Engineer: An arginine juts from a helix of our target, a bacterial response regulator, beside a hydrophobic patch where a 66-residue minibinder is modelled to sit.

The target is: MPHLSSMDSTRRSYIAIIDDDESVCRSMSRLLRAAHLHPVSYPSAEALLTDTKRPKFDCLVLDIQLPGMSGLDLRRRLSAFKDATPVVFITAHDDPEMRSQAEASGCAGYFRKTDSGAEVLAAIRRTIGVDDPERSKSGERPVADLRMSKAPPRKPG

The starting binder is: MSSFVRRLFREISRRGRSYEAIKEFLANNDDADEVVRELLEEADRRGNDEAISLIWQALLYLDRQQ

In silico complex, binder last:
């Protein structure tokens, strides 16, 4: 029997992107696929809720300002259905009251659309337990170890 | 990974002007999807969060120009 104890290595991490802006959906999908995640985009909360063939998502990237049901309303509905899928919010408008409501919902992150690519990816990774460890970053540079240490006088030897 | 992509990625990692260089590169590349994938994979492989964000911002900008 083969010992593939890393069953997680064959498991796909599905990320829902709910945003009515097709440019955000396309750009985020490109980012997530390059990070070896499996994005599925929805143009509305209703489209997500009515998709009977959707995979079990490991994280939702959720626009707060959606036409129809808002992202906060969607989060509340999912909670009422006992769906504990983690949520990372994105927004075009960083309103302190909306931020407070999003954080009170227990979200995994809250970011502006204009400046959040790596932050959203990092939040998704923390949320799904696939933190990109330093090992997958094989380009770990040699410590810019300053002058090799010998700056301080060592023992009087 | 092509030497050109590697060099562009190095410039991305070093510069505040990298955003403009990324935008120009992506706007002038006929096969932008493959180049984007290679750039993002390399940035992620290196753990270069700044490059990831710059590439994503450039993608959003260019996609909205259509």
């Amino acid at each position: 029997m083969p010992h593939l104890s890393s069953m997680d290595s064959t498991r796909r991490s599905y990320i829902a992107i709910i945003d009515d802006d097709e440019s955000v959906c396309r750009s985020m999908s490109r980012l997530l696929r390059a990070a070896h995640l499996h994005p599925v985009s929805y143009p509305s909360a209703e489209a997500l809720l009515t998709d009977t063939k959707r995979p079990k998502f490991d994280c939702l990237v959720l626009d707060i300002q959606l036409p129809g049901m808002s992202g906060l309303d969607l989060r509340r509905r999912l909670s009422a259905f006992k769906d504990a899928t983690p949520v990372v919010f994105i927004t075009a408008h960083d309103d302190p009251e909306m931020r407070s409501q999003a954080e009170a919902s227990g979200c995994a992150g809250y970011f502006r659309k204009t400046d959040s690519g790596a932050e959203v990816l990092a939040a998704i990774r923390r949320t799904i337990g696939v933190d990109d460890p330093e090992r997958s970053k094989s380009g770990e540079r040699p410590v810019a170890d300053l002058r090799m240490s010998k700056a301080p006088p060592r023992k009087p030897g | 990974m092509s030497s050109f992509v590697r060099r562009l990625f190095r410039e991305i990692s070093r510069r505040g002007r990298s955003y403009e260089a990324i935008k120009e590169f992506l706007a002038n590349n006929d096969d932008a999807d493959e180049v984007v994938r290679e750039l993002l994979e390399e940035a992620d492989r290196r753990g270069n969060d700044e490059a990831i964000s710059l590439i994503w911002q450039a993608l959003l900008y260019l996609d909205r120009q259509q």

Analyst: Structures and outcomes here are all computed, not measured, with each effect coming from a comparison of predicted interfaces. Changes are always in the binder, and the residues they contact are the target's.

Engineer: The first mutant changes leucine 40 to valine in helix 3 and arginine 64 to glycine in helix 4. Leu40 rests on Leu31 and Ala34, while Arg64 pairs with Asp21. Gain, loss or no change?

Analyst: A predicted gain, so this becomes the running best. The pose shifts: Val40 meets Ala34 and Ala35, Gly64 grazes Ser23, and binder Glu41, Trp56 and Leu59 gain hydrogen bonds. Smaller side chains may let the helices settle differently.

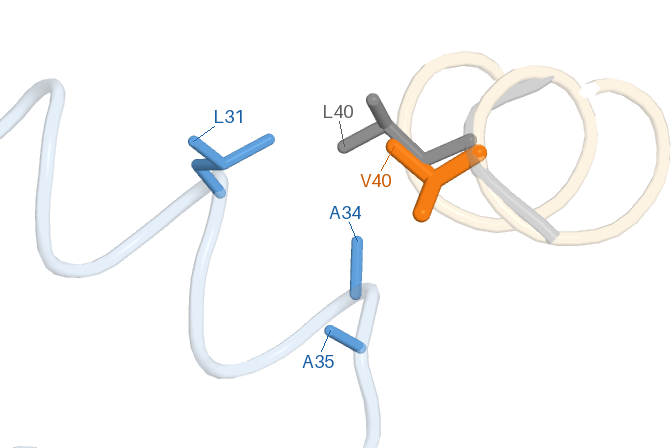
Leucine 40 to valine near Leu31, Ala34 and Ala35, with the old binder overlaid on the new pose, the old side chain gray, the new orange and target residues blue. The close-ups each come from a single predicted structure, whose polar contacts are dashed; only those that persist from model to model count as bonds in the text.

Engineer: Next come aspartate 44 to leucine and aspartate 63 to leucine. Asp44, in helix 3, forms a salt bridge with Arg125, as Asp63, in helix 4, does with Arg26 and Arg30. Does this mutant retain less affinity than the running best?

Analyst: Yes, it is predicted to retain less. Leu44 lies against Ala35, and Leu63 against Arg26 and Ser27, probably a poor exchange for charge pairing.

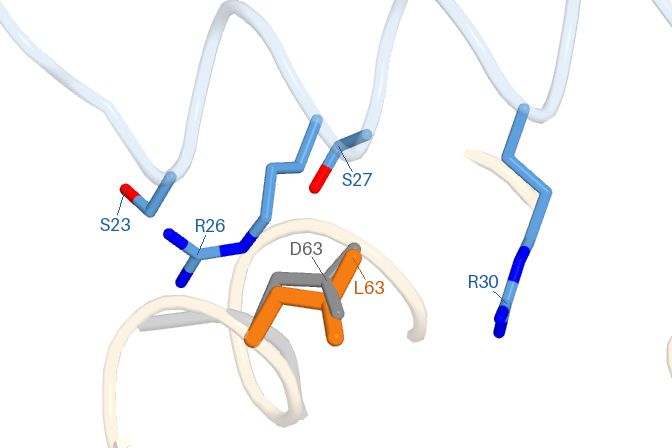
Aspartate 63 to leucine, near target Arg26, Ser27 and Arg30.

Engineer: Suppose the running best acquires arginine 6 to glutamate and alanine 32 to glutamate. Arg6, in helix 1, has no lasting contact, and loop residue Ala32 brushes Arg30. Which way would binding move?

Analyst: Probably nowhere; the prediction stays flat, and neither change is kept. Both glutamates remain largely outside the interface, which may be why.

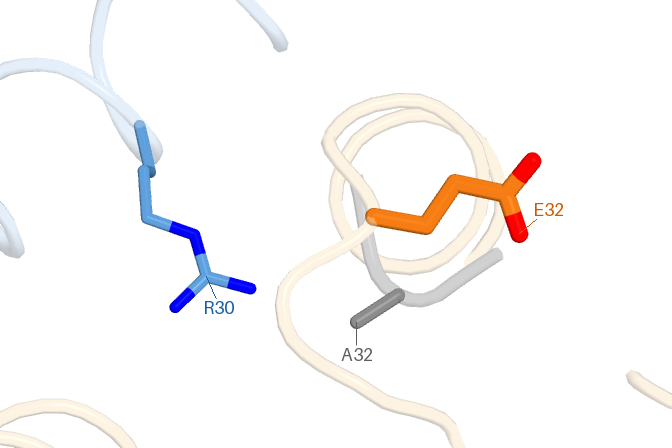
Alanine 32 to glutamate, near target Arg30.

Engineer: Take aspartate 44 to tyrosine and tryptophan 56 to glutamine. Asp44 pairs with Arg125; Trp56, in helix 4, covers Ser27, Met28, Leu31 and Gly117. Tighter or looser?

Analyst: Far looser, by prediction, and the binder cannot be placed reliably. Losing a broad hydrophobic ring along with a salt bridge plausibly leaves too little to anchor it.

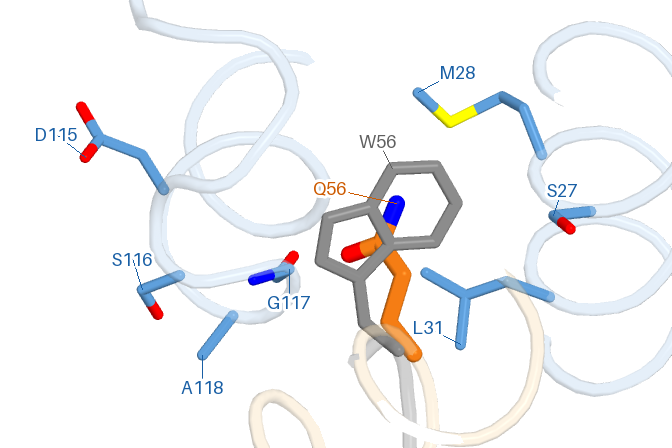
Tryptophan 56 to glutamine, overlaid on the earlier pose near target Met28, Leu31 and Gly117.

Engineer: Now glutamate 41 to aspartate and serine 53 to asparagine. Glu41 hydrogen-bonds to His36, and Ser53, in helix 4, skims Gly117 and Ala118. Gain, loss or no change?

Analyst: A computed gain, and both carry forward. In a shifted pose, Asp41 keeps its bond, Asn53 hydrogen-bonds to the backbone of Gly117 and Ala118, and binder Asp33 gains a bridge to Arg33. The amide may suit the exposed backbone where a target helix begins.

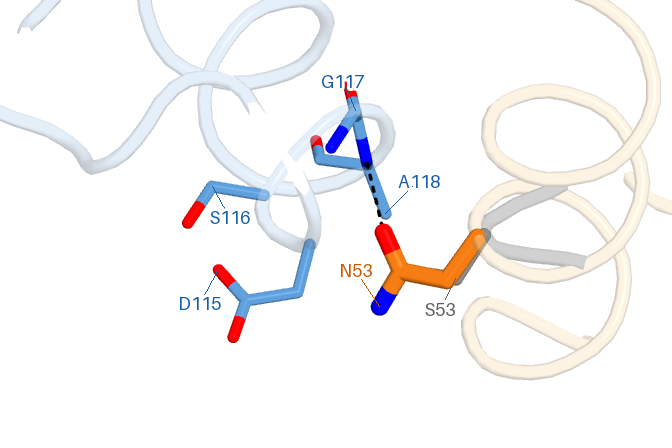
Serine 53 to asparagine, near target Gly117 and Ala118.

Engineer: What about arginine 37 to lysine with leucine 60 to tyrosine? Arg37, in helix 3, touches Ala34 and His36; Leu60, in helix 4, touches Val24, Ser27 and Thr114. Is less affinity retained?

Analyst: No, it is predicted to hold far more, making it the running best. The pose shifts, with Lys37 keeping the same partners. Tyr60 lies against Ser23, Val24 and Thr114 and hydrogen-bonds to Asp21. A hydroxyl-tipped ring seems suited to a partly hydrophobic patch ending in an acid.

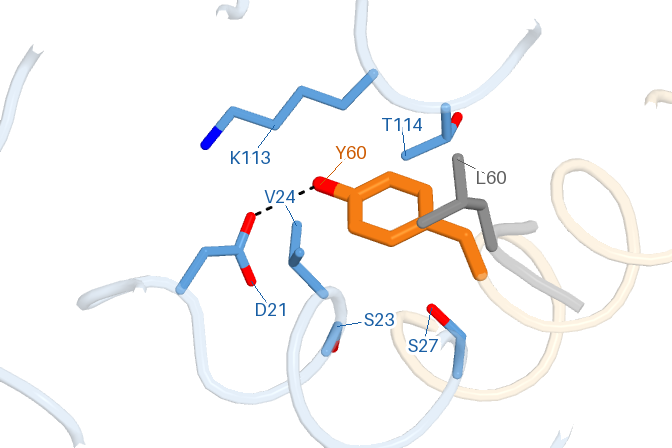
Leucine 60 to tyrosine, near target Asp21, Val24 and Thr114.

Engineer: Imagine adding aspartate 30 to phenylalanine and tyrosine 60 to valine. Loop residue Asp30 has a backbone hydrogen bond with Arg30, and Tyr60 reaches Asp21. Where would binding go?

Analyst: Sharply downward, in the prediction. Phe30 preserves the backbone bond, but Val60 only grazes Ser27. Valine is probably too short to fill the ring's place.

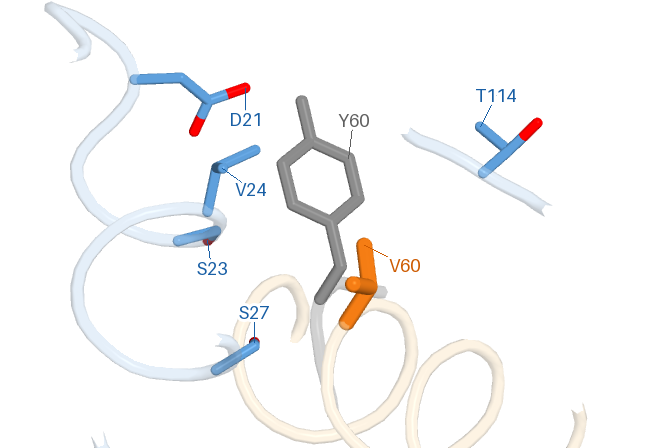
Tyrosine 60 to valine, near target Asp21 and Ser27.

Engineer: Consider alanine 32 to glutamine and tyrosine 60 to leucine. Ala32 now has a backbone hydrogen bond with Arg30, while Tyr60 spans Asp21, Ser23, Val24 and Thr114. Tighter or looser?

Analyst: Looser, as modelled. Gln32 bonds to Arg30, and Leu60 touches Val24, Ser27 and Thr114. Leucine has no hydroxyl for Asp21, which likely contributes.

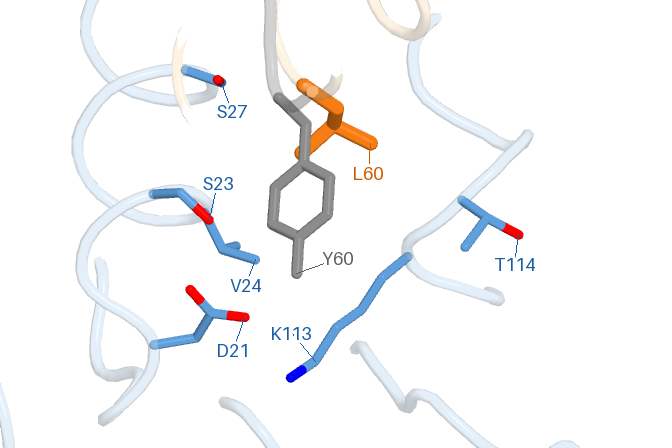
Tyrosine 60 to leucine, near target Asp21, Val24 and Thr114.

Engineer: Next, asparagine 53 to phenylalanine and tryptophan 56 to histidine. Asn53 lines the stretch from Asp115 to Ala118, and Trp56 reaches from Met28 and Leu31 across to Lys113 and Thr114. Gain, loss or no change?

Analyst: A large predicted loss. Phe53 touches only Asp115, without the backbone bonds, and His56 loses Lys113, Thr114 and Ser116. Both the missing polar group and the smaller ring could matter.

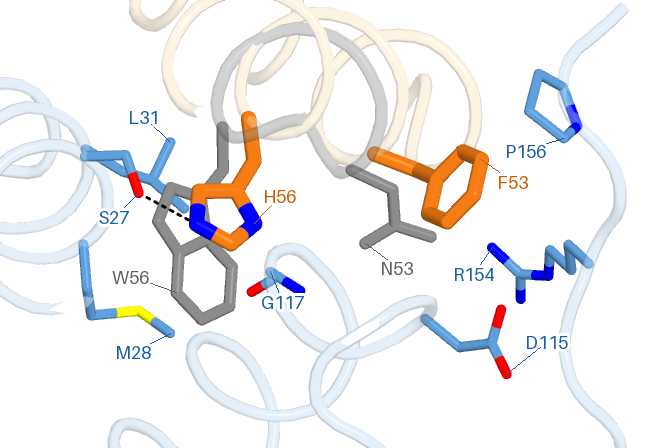
Tryptophan 56 to histidine and asparagine 53 to phenylalanine, near target Met28, Leu31 and Asp115, with the old binder overlaid on the new pose.

Engineer: Then lysine 37 to arginine and aspartate 44 to leucine. Lys37 leans on Ala34 and His36, and Asp44 pairs with Arg125. Does this mutant retain less affinity?

Analyst: Yes, its computed affinity is lower. Arg37 keeps the same neighbours, while Leu44 hardly reaches Leu121 and Arg125. The missing salt bridge is the likelier cause.

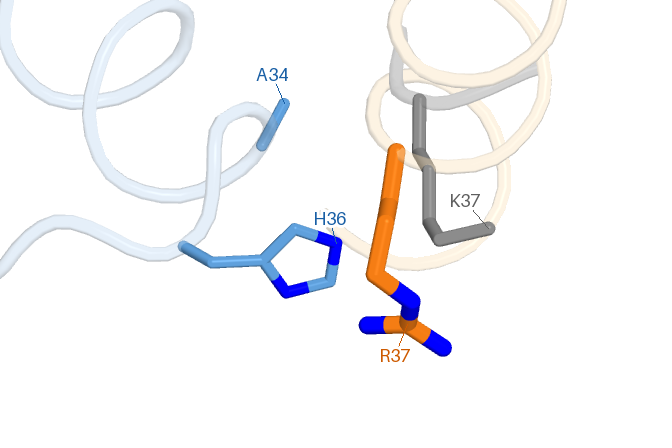
Lysine 37 to arginine, near target Ala34 and His36.

Engineer: Say the running best takes valine 36 to isoleucine and tyrosine 60 to leucine. Val36, in helix 3, sits against Arg30 and Ala34, and Tyr60 bonds to Asp21. Which direction would binding move?

Analyst: Steeply downward, the prediction says. Ile36 only brushes those partners, Leu60 misses Asp21, and binder Asp33 loses Arg33. The drop exceeds that of the previous Leu60 mutant, suggesting that extra bulk at position 36 fits poorly.

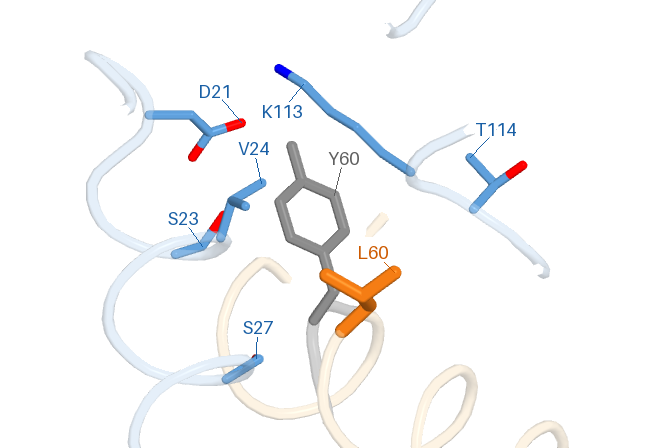
Tyrosine 60 to leucine, near target Asp21, Val24 and Thr114.

Engineer: And valine 36 to isoleucine with leucine 59 to tyrosine? Val36 contacts Arg30 and Ala34; Leu59, in helix 4, contacts Ser27 and Arg30. Tighter or looser?

Analyst: Much looser in the prediction, with no dependable pose to inspect. Larger side chains might crowd the target helix around Arg30.

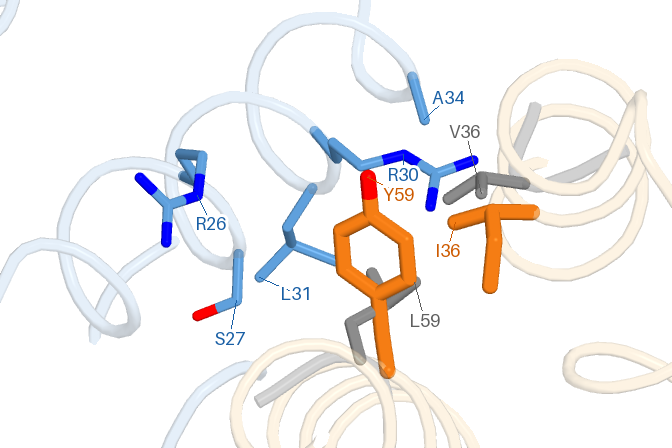
Leucine 59 to tyrosine and valine 36 to isoleucine, overlaid on the earlier pose near target Ser27, Arg30 and Ala34.

Engineer: Now aspartate 44 to leucine and tyrosine 60 to histidine. The old residues' polar partners are Arg125 and Asp21, respectively. Gain, loss or no change?

Analyst: A large computed loss. Leu44 forms no salt bridge, and His60 hydrogen-bonds to Ser23 while giving up Asp21 and Thr114. Histidine may lack the reach, though either change could be responsible.

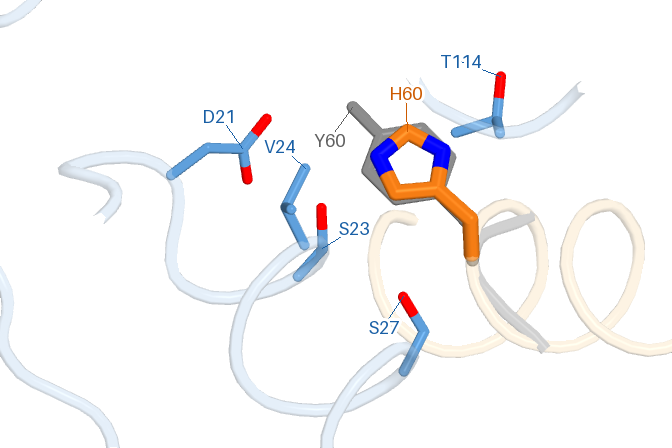
Tyrosine 60 to histidine, near target Asp21 and Ser23.

Engineer: Take valine 36 to phenylalanine and asparagine 53 to histidine. Val36 rests on Arg30 and Ala34, and Asn53 bonds to the backbone of Gly117 and Ala118. Is less affinity retained?

Analyst: Yes, far less is expected. No trustworthy pose emerges, so it is only an inference that rings are too bulky for one or both spots.

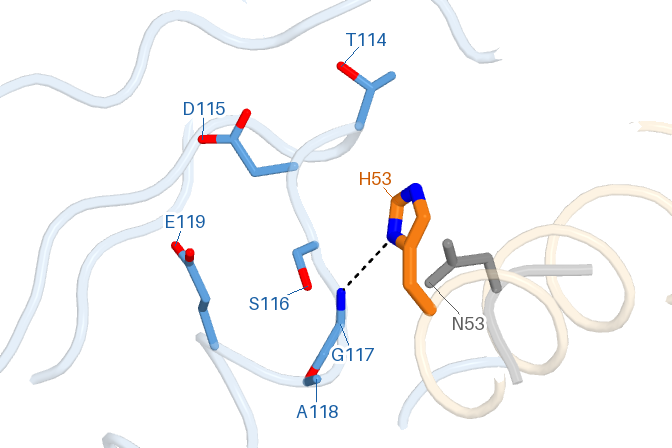
Asparagine 53 to histidine, near target Gly117 and Ala118.

Engineer: Suppose we have lysine 37 to tyrosine and asparagine 53 to serine. Lys37 touches Ala34 and His36, while Asn53 runs along Asp115 to Ala118. Where would binding move?

Analyst: Probably nowhere; it is modelled as about level, so the running best stands. Tyr37 keeps the same partners, and Ser53 still bonds to the backbone of Gly117 and Ala118. A small polar residue apparently suffices there.

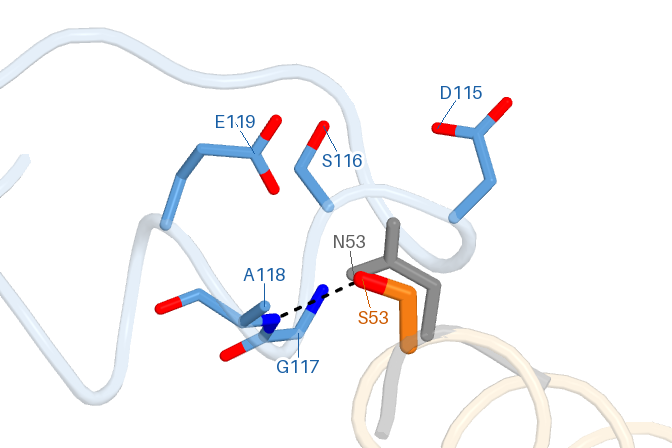
Asparagine 53 to serine, near target Gly117 and Ala118.

Engineer: Next are leucine 59 to histidine and aspartate 63 to arginine. Leu59 lies against Ser27 and Arg30; Asp63 bonds to Ser23 and pairs with Arg26. Tighter or looser?

Analyst: Far looser, as computed, and the binder's placement is uncertain. Arg63 would put positive charge near target Arg26, so repulsion is plausible, though His59 may also hurt.

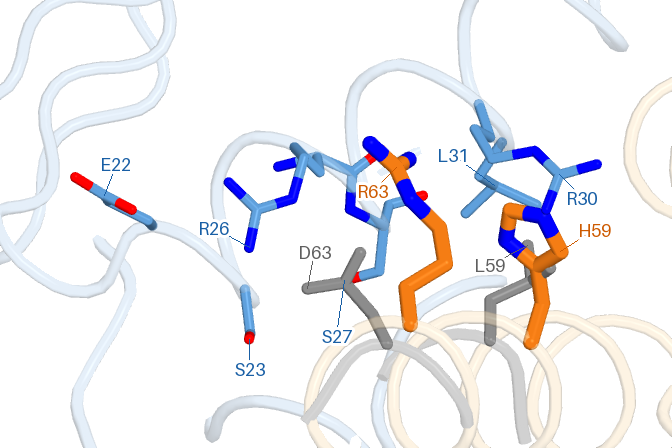
Aspartate 63 to arginine and leucine 59 to histidine, overlaid on the earlier pose near target Arg26, Ser27 and Arg30.

Engineer: Consider aspartate 41 to threonine and tyrosine 60 to valine. Asp41 now only skims Ala34 and His36, while Tyr60 engages Asp21, Ser23, Val24 and Thr114. Gain, loss or no change?

Analyst: A large predicted loss. Thr41 stays marginal, and Val60 trades the ring's contacts for a glancing one with Ser27, which points toward position 60.

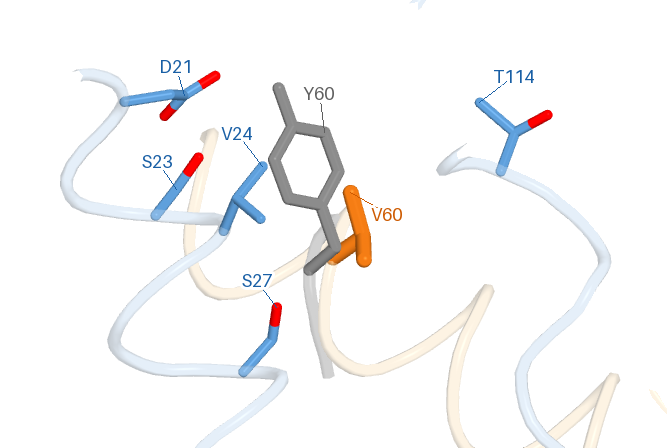
Tyrosine 60 to valine, near target Asp21, Val24 and Ser27.

Engineer: What of aspartate 30 to proline and aspartate 63 to leucine? Asp30 has its backbone bond with Arg30, and Asp63 holds Ser23 and Arg26. Does this mutant retain less affinity?

Analyst: Yes, much less, by prediction. Pro30 makes no lasting contact, and Leu63 touches Arg26 and Ser27 without a salt bridge. Both polar losses may contribute.

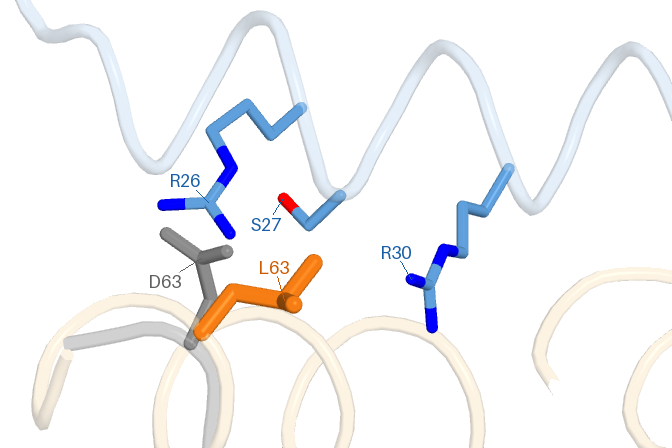
Aspartate 63 to leucine, near target Arg26 and Ser27, with the old binder overlaid on the new pose.

Engineer: Imagine aspartate 33 to valine and aspartate 63 to glycine. Asp33, in helix 3, pairs with Arg30 and Arg33, and Asp63 with Arg26. Which way would binding go?

Analyst: Far downward, in the prediction, with no reliable pose. Removing both acids probably leaves that row of target arginines without its charge partners.

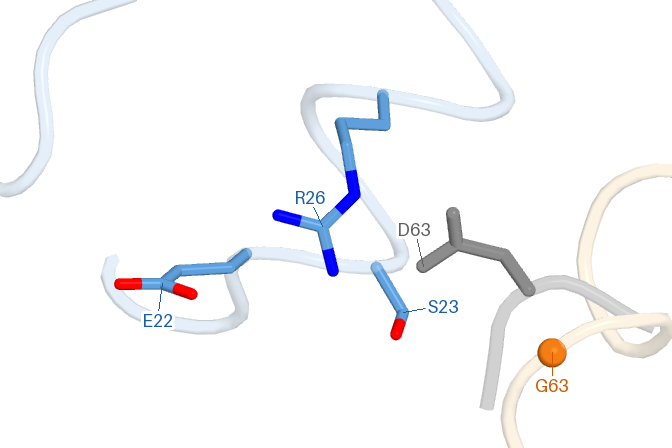
Aspartate 63 to glycine, overlaid on the earlier pose near target Ser23 and Arg26.

Engineer: Which design comes out best overall?

Analyst: The one combining leucine 40 to valine, arginine 64 to glycine, glutamate 41 to aspartate, serine 53 to asparagine, arginine 37 to lysine and leucine 60 to tyrosine. It is predicted to bind far better than the start, with a confidently modelled interface.

Its sequence is: MSSFVRRLFREISRRGRSYEAIKEFLANNDDADEVVKELVDEADRRGNDEAINLIWQALYYLDGQQ

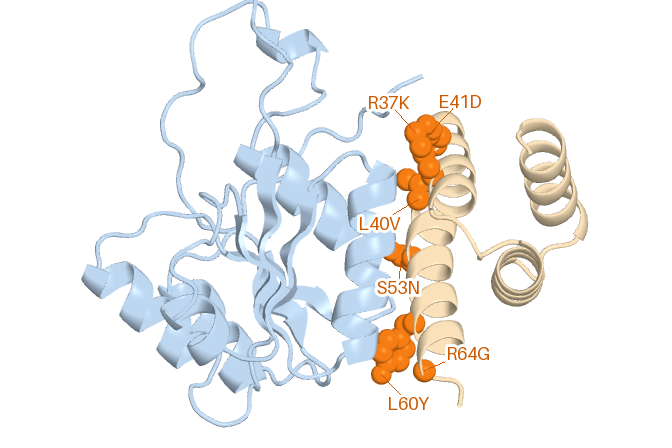
The final complex, with the target pale blue, the binder pale orange and side chains that differ from the start as orange spheres.

Engineer: So what does this target want from a binder?

Analyst: The changes come in pairs, so individual roles are inferred. On helix 4, the predictions favor tryptophan at 56, covering target Met28 and Leu31, and tyrosine at 60, reaching target Asp21. They favor asparagine or serine at 53 for the target backbone at Gly117 and Ala118. Around that core they prefer acids facing arginines: binder Asp33 with Arg30 and Arg33, Asp44 with Arg125, and Asp63 with Arg26.

Valine at 36 and leucine at 59 look worth keeping, while position 37 appears more tolerant. The predictions argue against shrinking the aromatics at 56 and 60, adding bulk at 36, placing rings at 53 or 59, and removing or reversing the charge of those acids.